The target is a YCII-related domain-containing protein from Uliginosibacterium sp.

Target sequence: MKYYVIESHFEKPFETFGDIVPQHRAWLQAWYDKGVLLCSGPKSDKTGGMLVGRADDISAMQALIDGDPYHRNGLARYRIQEFDAVKKAAVLEAG

Starting nanobody, numbered sequentially along the chain: QVQLVESGGGLVQAGGSLRLSCAASGRAVSRLTMGWFRQAPGKEREFVAAITAGSRSTYYADSVKGRFTISRDNAKNTVYLQMNSLKPEDTAVYYCAATKEVYIGRLEPSDLDYWGQGTQVTVSS

Here is the predicted structure of the unmutated complex.
């Protein structure tokens, strides 16, 4: 199990995203329901978002991004950082 | 340190094809996000194509989609840009560039840490 931080950068002003915003929110919820996303939200400078996820390998993160309505509409680009969570809060421990 | 050497540029007639090569040393190309950029006279350097570190995911500028293909050969530690249906507008110096970081989508020049010296592509009418 690997952990990932995904930083997105918006290609256009957020105000122009229109109906793609609710599509993006539905996409996020689907990946939360799969247990792949752990948390996400806008960056403080509003230039994009941050997502934290986990999976067996990076291919799950790439599939997640491939399905993101922001990516599919050319509205965002992404940087992915993998890390080993050698310490983590008890709520993240597998049961 | 990662070093990149481009080859394969030249003069070609419109409608023709060229394959650019970018030979890498210092790190496996499978562990590099690599892109091609181009710069025409009097214009800014523009993104052409990218291939993501650790995957087969590829991304293209709209102006080249369907005509250009980026690919990776791990055995030769080389990335290629196959350019088909070339147009005079494709005339430029083409640069290979790389970073150790994983990017998905369009790349900006500031995202790349390592650059080749460029190879000239000239497409005549």
């Amino acid at each position: 199990m690997k952990y990932y931080v995904i930083e997105s950068h918006f290609e256009k002003p957020f105000e122009t995203f229109g109906d793609i915003v609710p599509q993006h929110r539905a996409w996020l919820q689907a990946w939360y329901d799969k247990g792949v996303l752990l948390c996400s939200g806008p960056k403080s400078d509003k230039t994009g978002g941050m997502l934290v996820g986990r999976a067996d390998d990076i291919s799950a993160m790439q599939a997640l991004i491939d399905g993101d309505p922001y990516h599919r509409n050319g509205l965002a680009r992404y940087r992915i950082q993998e890390f080993d969570a050698v310490k983590k809060a008890a709520v993240l421990e597998a049961g | 340190q990662v070093q990149l050497v481009e080859s394969g540029g030249g003069l070609v007639q419109a409608g023709g094809s060229l394959r650019l090569s970018c030979a890498a040393s210092g790190r496996a190309v499978s562990r590099l996000t690599m892109g091609w950029f181009r710069q025409a006279p009097g214009k800014e350097r523009e993104f052409v194509a990218a291939i993501t570190a650790g995957s087969r995911s590829t991304y293209y500028a709209d102006s080249v989609k369907g005509r250009f293909t980026i690919s990776r050969d791990n055995a030769k530690n080389t990335v290629y840009l196959q350019m088909n249906s070339l147009k005079p507008e494709d005339t430029a110096v083409y640069y290979c560039a790389a970073t150790k970081e994983v990017y998905i989508g369009r790349l900006e020049p500031s995202d790349l840490d390592y650059w080749g010296q460029g190879t000239q592509v000239t497409v005549s009418s």

All structures and binding effects here are model predictions, so experiments could tell a different story.

## Candidate 1: E101D and R106L

With E101D and R106L in its CDR3 loop, the nanobody is a much poorer predicted binder than the starting design, our first baseline. Originally, E101 forms a salt bridge with the target's R79, and R106 forms one with the target's E11. Aspartate keeps the charge but shortens the reach, while leucine has no charge, so both bridges may suffer. The candidate cannot be placed reliably on the target, leaving that explanation unconfirmed.

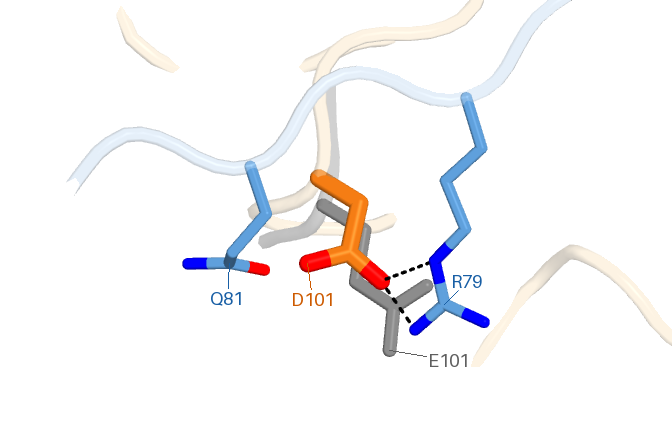
E101D near target R79 and Q81, with the old side chain in gray, the new one in orange and target residues in blue. Only one of the repeated predictions is pictured each time, with dashes for its possible hydrogen bonds; the discussion ignores those that don't recur across predictions.

## Candidate 2: R106W and E108Y

R106W and E108Y put two aromatics into CDR3, and the candidate underperforms badly in silico. In the baseline, E108 lies against the target's R77 and pairs with its charge. No dependable pose emerges, but neither new ring can form a salt bridge, so losing the links to target E11 and R77 is a plausible cause.

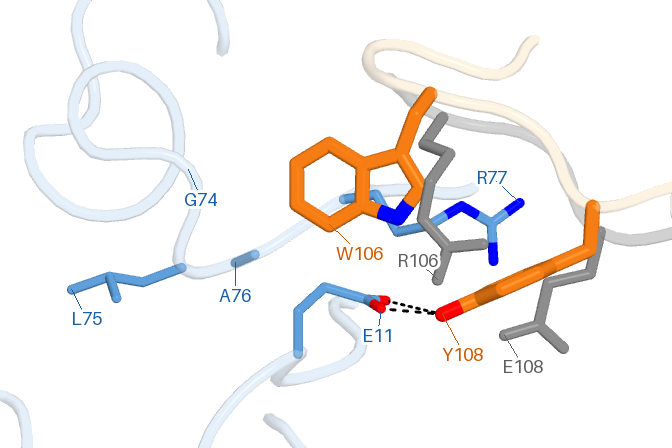
R106W and E108Y beside target E11 and the stretch from G74 to R77.

## Candidate 3: V102L and I104T

V102L and I104T, also in CDR3, are predicted to destabilize the complex severely. V102 normally rests against target I58 and I80, and I104 against target Q62, I65 and I80. Their backbones also hydrogen-bond to a target strand, at I80 and Y78 respectively. Leucine changes the shape and threonine brings a hydroxyl to a largely greasy patch. Either could spoil the fit, though the new pose is too uncertain to tell.

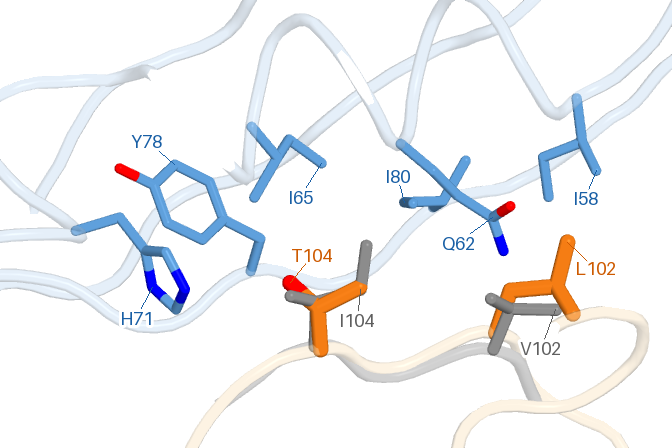
V102L and I104T among target I58, Q62, I65, Y78 and I80.

## Candidate 4: T52V and I104V

Pairing T52V in CDR2 with I104V gives a poorer predicted binder. Position 52 only grazes the target's Q62, before and after. V104 keeps the backbone bond to target Y78 and the contact with I65, but now leans on Y78 instead of Q62 and I80. These contacts don't settle which edit is responsible.

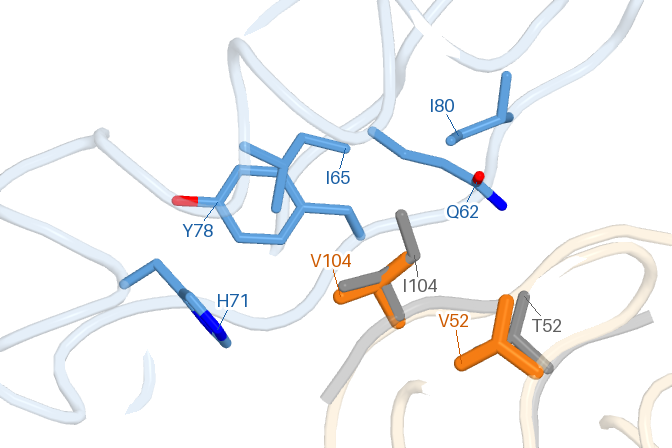
T52V and I104V with target Q62, I65, Y78 and I80.

## Candidate 5: T52G and I104V

T52G with I104V performs about as well as the baseline in silico, and the starting design stays. V104 makes the same contacts as in candidate 4, while G52 has no lasting contact with the target. The two candidates differ only at position 52, so glycine appears to suit it better than valine, perhaps by giving CDR2 room to settle.

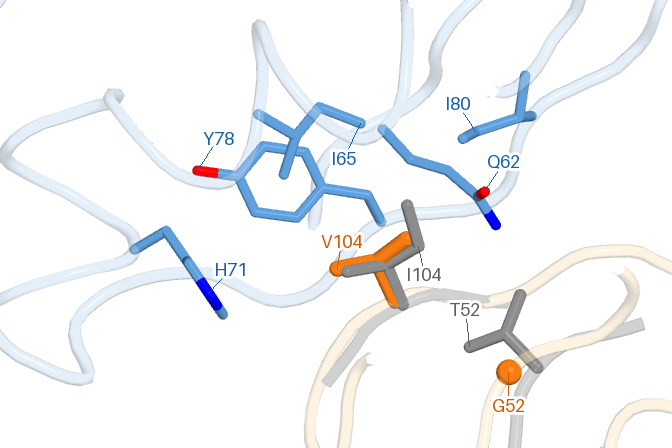
T52G and I104V with target Q62, I65, Y78 and I80.

## Candidate 6: Y103G and E108Y

The CDR3 edits Y103G and E108Y make a far poorer predicted binder. The baseline's Y103 lies against target R79, and glycine removes that ring while loosening the backbone between two hydrogen-bonded neighbors. E108Y gives up the salt bridge to target R77. Without a trustworthy pose, the two effects can't be separated.

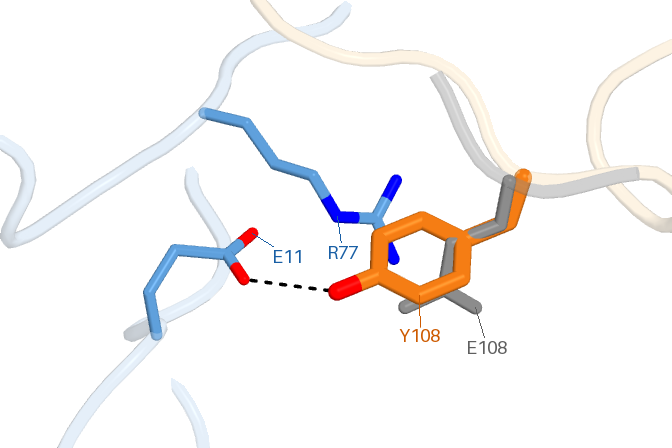
E108Y near target E11 and R77.

## Candidate 7: I104V and E108L

With I104V and E108L, the modelled interface improves, and both edits enter the baseline. V104 again sits against target I65 and Y78. L108 loses the salt bridge to target R77 but still presses against it, plausibly along the arginine's hydrocarbon stem. Elsewhere, the binder's Y59 loses contact with target H71.

Since I104V brings no gain in its earlier pairings, E108L is the likelier contributor, although it is not tested alone.

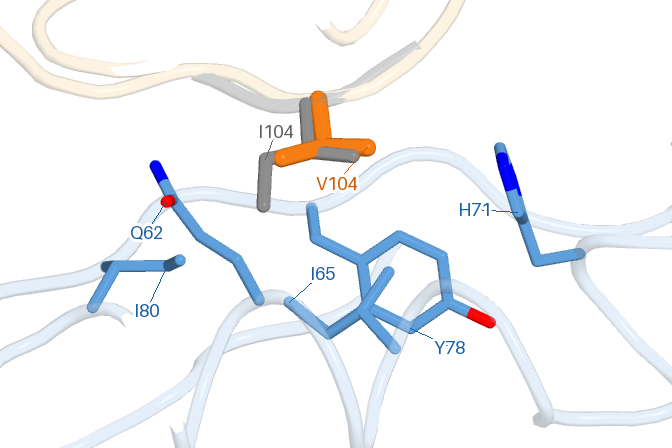
I104V among target Q62, I65, H71, Y78 and I80.

## Candidate 8: G54Y and D111G

G54Y in CDR2 and D111G in CDR3 together outperform the baseline in silico, and both are carried forward. G54 only brushes target Q62, and the tyrosine adds a light touch on I58. G111 drops the aspartate's salt bridge to target R77, while the binder's Y59 regains target H71. The added contact may outweigh the lost bridge, as exposed charge pairs often contribute little in water.

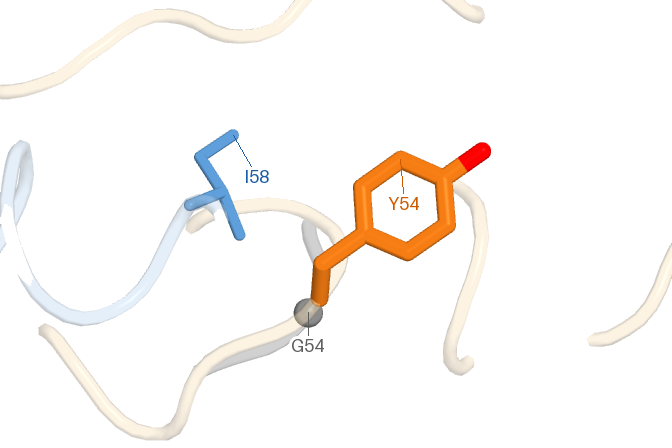
G54Y next to target I58.

## Candidate 9: V102A and Y103M

The modelled interface deteriorates sharply with V102A and Y103M. A102 retains the backbone bond to target I80 but no longer fills the space against I58 and I80. M103 merely skims target Y78 and R79, where tyrosine rests firmly on R79. The backbone pairing apparently needs side-chain packing around it.

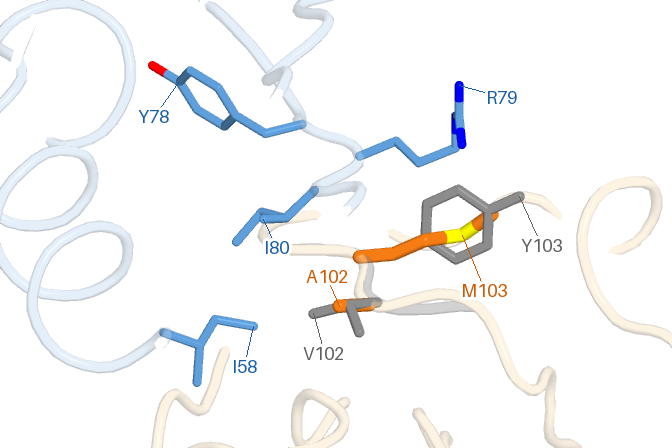
V102A and Y103M facing target I58, Y78, R79 and I80.

## Candidate 10: T52A and R56G

T52A and R56G shrink two CDR2 side chains and are predicted to stabilize the complex, making this the new baseline. Little changes at the edited sites: position 52 still grazes target Q62, and position 56 has no steady partner.

The gains appear nearby. The binder's S55 adds a backbone hydrogen bond to target Q62, and its S57 and Y59 both hydrogen-bond to target D66. Smaller side chains may let CDR2 sit better against the target helix, consistent with the comparison of glycine and valine at 52, but either edit could be responsible.

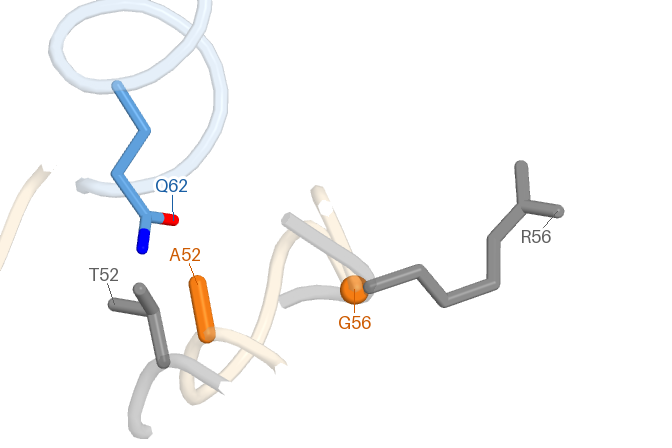
T52A and R56G near target Q62.

## Candidate 11: Y103G and V104F

A candidate carrying Y103G and V104F underperforms by a wide margin in silico. The baseline's V104 now nestles against target I65, H71 and Y78, where phenylalanine may be too bulky. Glycine at 103 again removes the ring that covers target R79. Both explanations are tentative because no reliable binding pose is found.

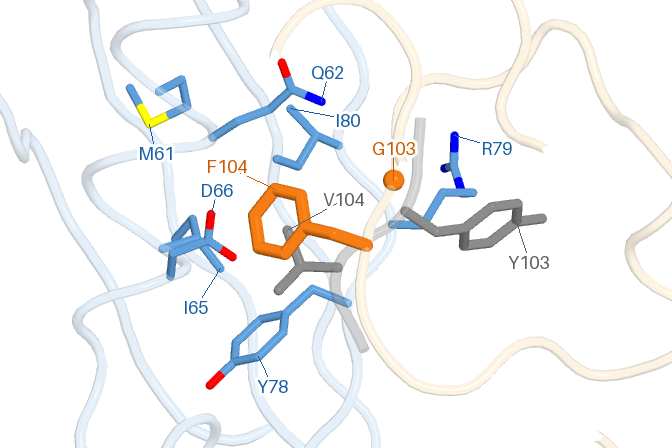
Y103G and V104F laid onto the baseline's pose, with target I65, Y78, R79 and I80.

## Candidate 12: Y103F and V104I

Y103F and V104I leave predicted binding essentially unchanged, so the baseline holds. F103 keeps the contact with target R79, and I104 has the same partners as valine. In CDR2, S55 gains a hydrogen bond to target Q62 while Y59 loses its bond to target D66. This suggests that the ring at 103 matters more than its hydroxyl, and that 104 accepts either branched hydrophobe.

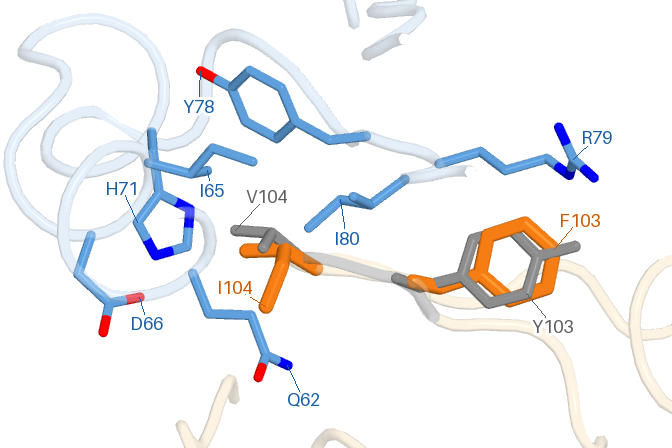
Y103F and V104I against target I65, H71, Y78 and R79.

## Candidate 13: Y54N and R106N

Introducing Y54N and R106N yields a much poorer predicted binder. In the current baseline, Y54 is seated against target I58, and R106 still pairs with target E11. Asparagine offers neither a broad hydrophobic face nor a positive charge, so both interactions are probably weakened, though the candidate's placement is too uncertain to show it.

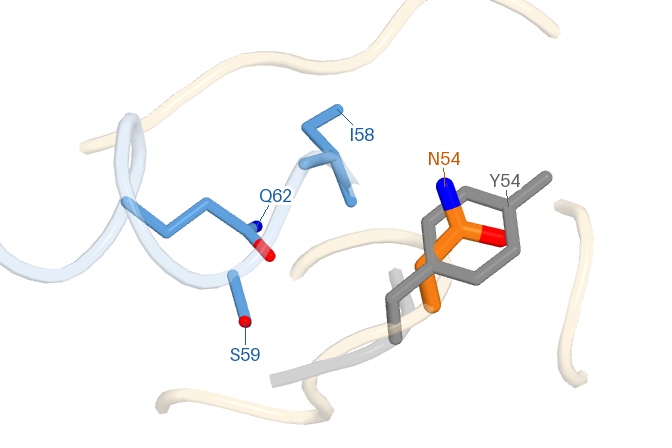
Y54N beside target I58, S59 and Q62.

## Candidate 14: S55T and V102N

S55T and V102N are predicted to destabilize the complex. T55 keeps serine's interactions with target Q62 and adds a hydrogen bond there, plus contact with S59. N102 holds on to target I58 and the backbone bond to I80, but stops packing against Q62 and I80. The links from binder Y59 to target D66 and binder V104 to target H71 also vanish. A polar amide in a hydrophobic spot may cost more than threonine gains.

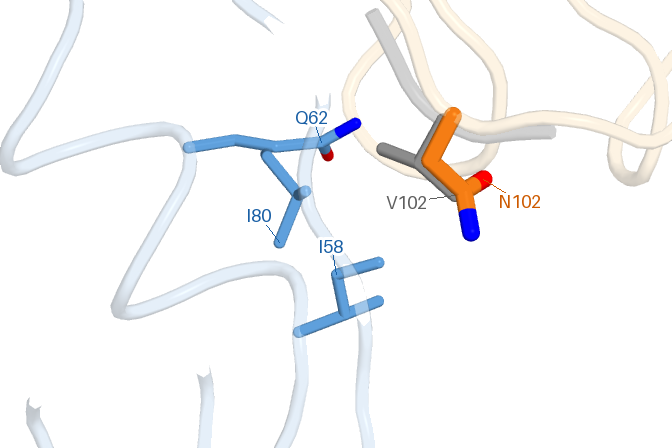
V102N with target I58, Q62 and I80.

## Candidate 15: V104I and G105I

With V104I and G105I in CDR3, the nanobody underperforms heavily in silico. There is no credible pose to inspect, but isoleucine at 104 is tolerated in candidate 12, which points toward G105I. G105 sits just within reach of target H71 and R77, where a branched side chain could collide or prevent a bend that glycine allows.

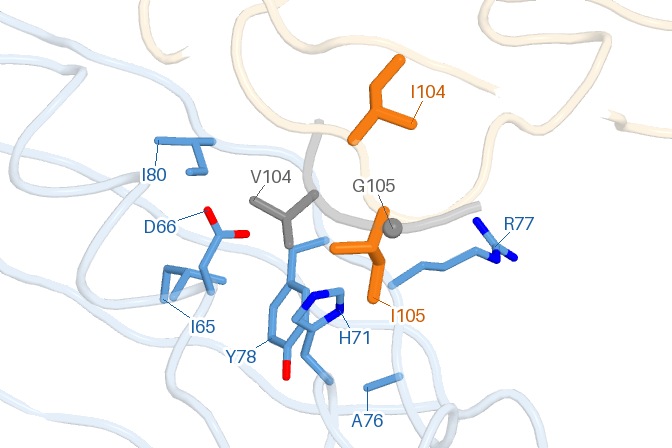
V104I and G105I laid onto the baseline's pose, with target I65, H71, R77 and Y78.

## Candidate 16: Y54R and R106K

Under Y54R and R106K, the modelled interface deteriorates greatly. The edited residues' contacts don't explain this: R54 stays against target I58 and gains a salt bridge to E82, while K106 keeps the bridge to target E11 and avoids arginine's close approach to the like-charged R77.

The cost may lie elsewhere. Although binder S55 gains a hydrogen bond to target Q62, binder Y59, V102 and V104 lose their respective links to target D66, Q62 and H71, hinting at a shifted fit.

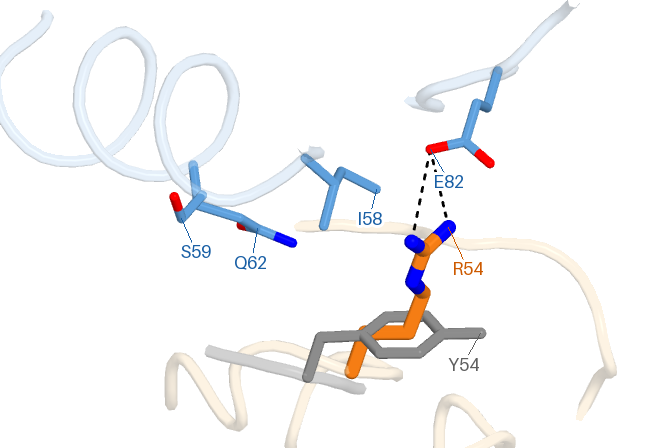
Y54R near target I58, S59, Q62 and E82.

## Candidate 17: E101G and V102Y

E101G and V102Y produce a far poorer predicted binder. Glycine abolishes the salt bridge to target R79. Y102 keeps the backbone bond and the contacts with target I58 and I80, but leaves Q62. Binder Y59 also lets go of target D66 and H71, and binder V104 loses H71. The large ring may wedge the interface apart, compounding the lost charge pair.

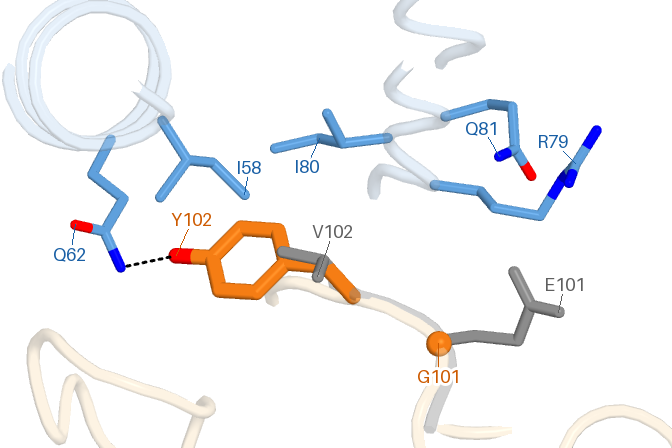
E101G and V102Y with target I58, Q62, R79 and I80.

## What this target wants from a binder

The best design is candidate 10, a far better predicted binder than the start, with a confidently modelled interface. It carries T52A, G54Y, R56G, I104V, E108L and D111G.

Final sequence: QVQLVESGGGLVQAGGSLRLSCAASGRAVSRLTMGWFRQAPGKEREFVAAIAAYSGSTYYADSVKGRFTISRDNAKNTVYLQMNSLKPEDTAVYYCAATKEVYVGRLLPSGLDYWGQGTQVTVSS

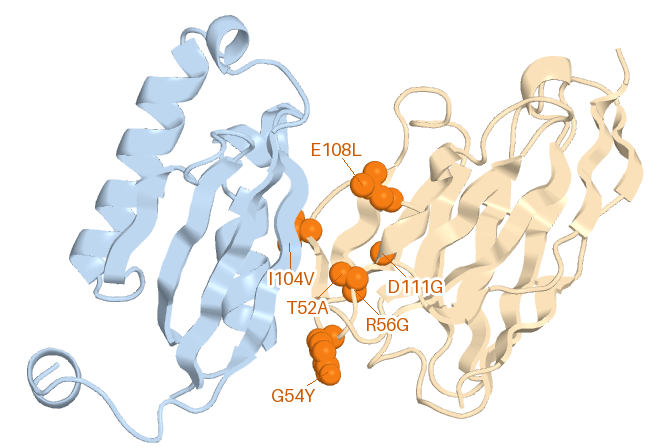
The final complex, with the target in pale blue, the binder in pale orange and side chains that differ from the start as orange spheres.

The predictions favor a CDR3 whose backbone pairs with the target strand at Y78 and I80, supported by well-fitted side chains: valine at 102, an aromatic ring at 103, and valine or isoleucine at 104, followed by glycine at 105. Around that core, they favor keeping binder E101 and R106 opposite target R79 and E11. Salt bridges to target R77 appear dispensable when leucine at 108 lies against it.

In CDR2, they favor small residues at 52 and 56 and tyrosine at 54 against target I58. Binder A53 and S55 then hydrogen-bond to target Q62, and binder S57 and Y59 to target D66.

Because the edits come in pairs, these single-position preferences are inferences. Still, the predictions argue against resizing 102, putting polar groups at 102 or 104, removing the ring at 103, crowding 104 or 105, and replacing E101 or R106, even with a residue of the same charge.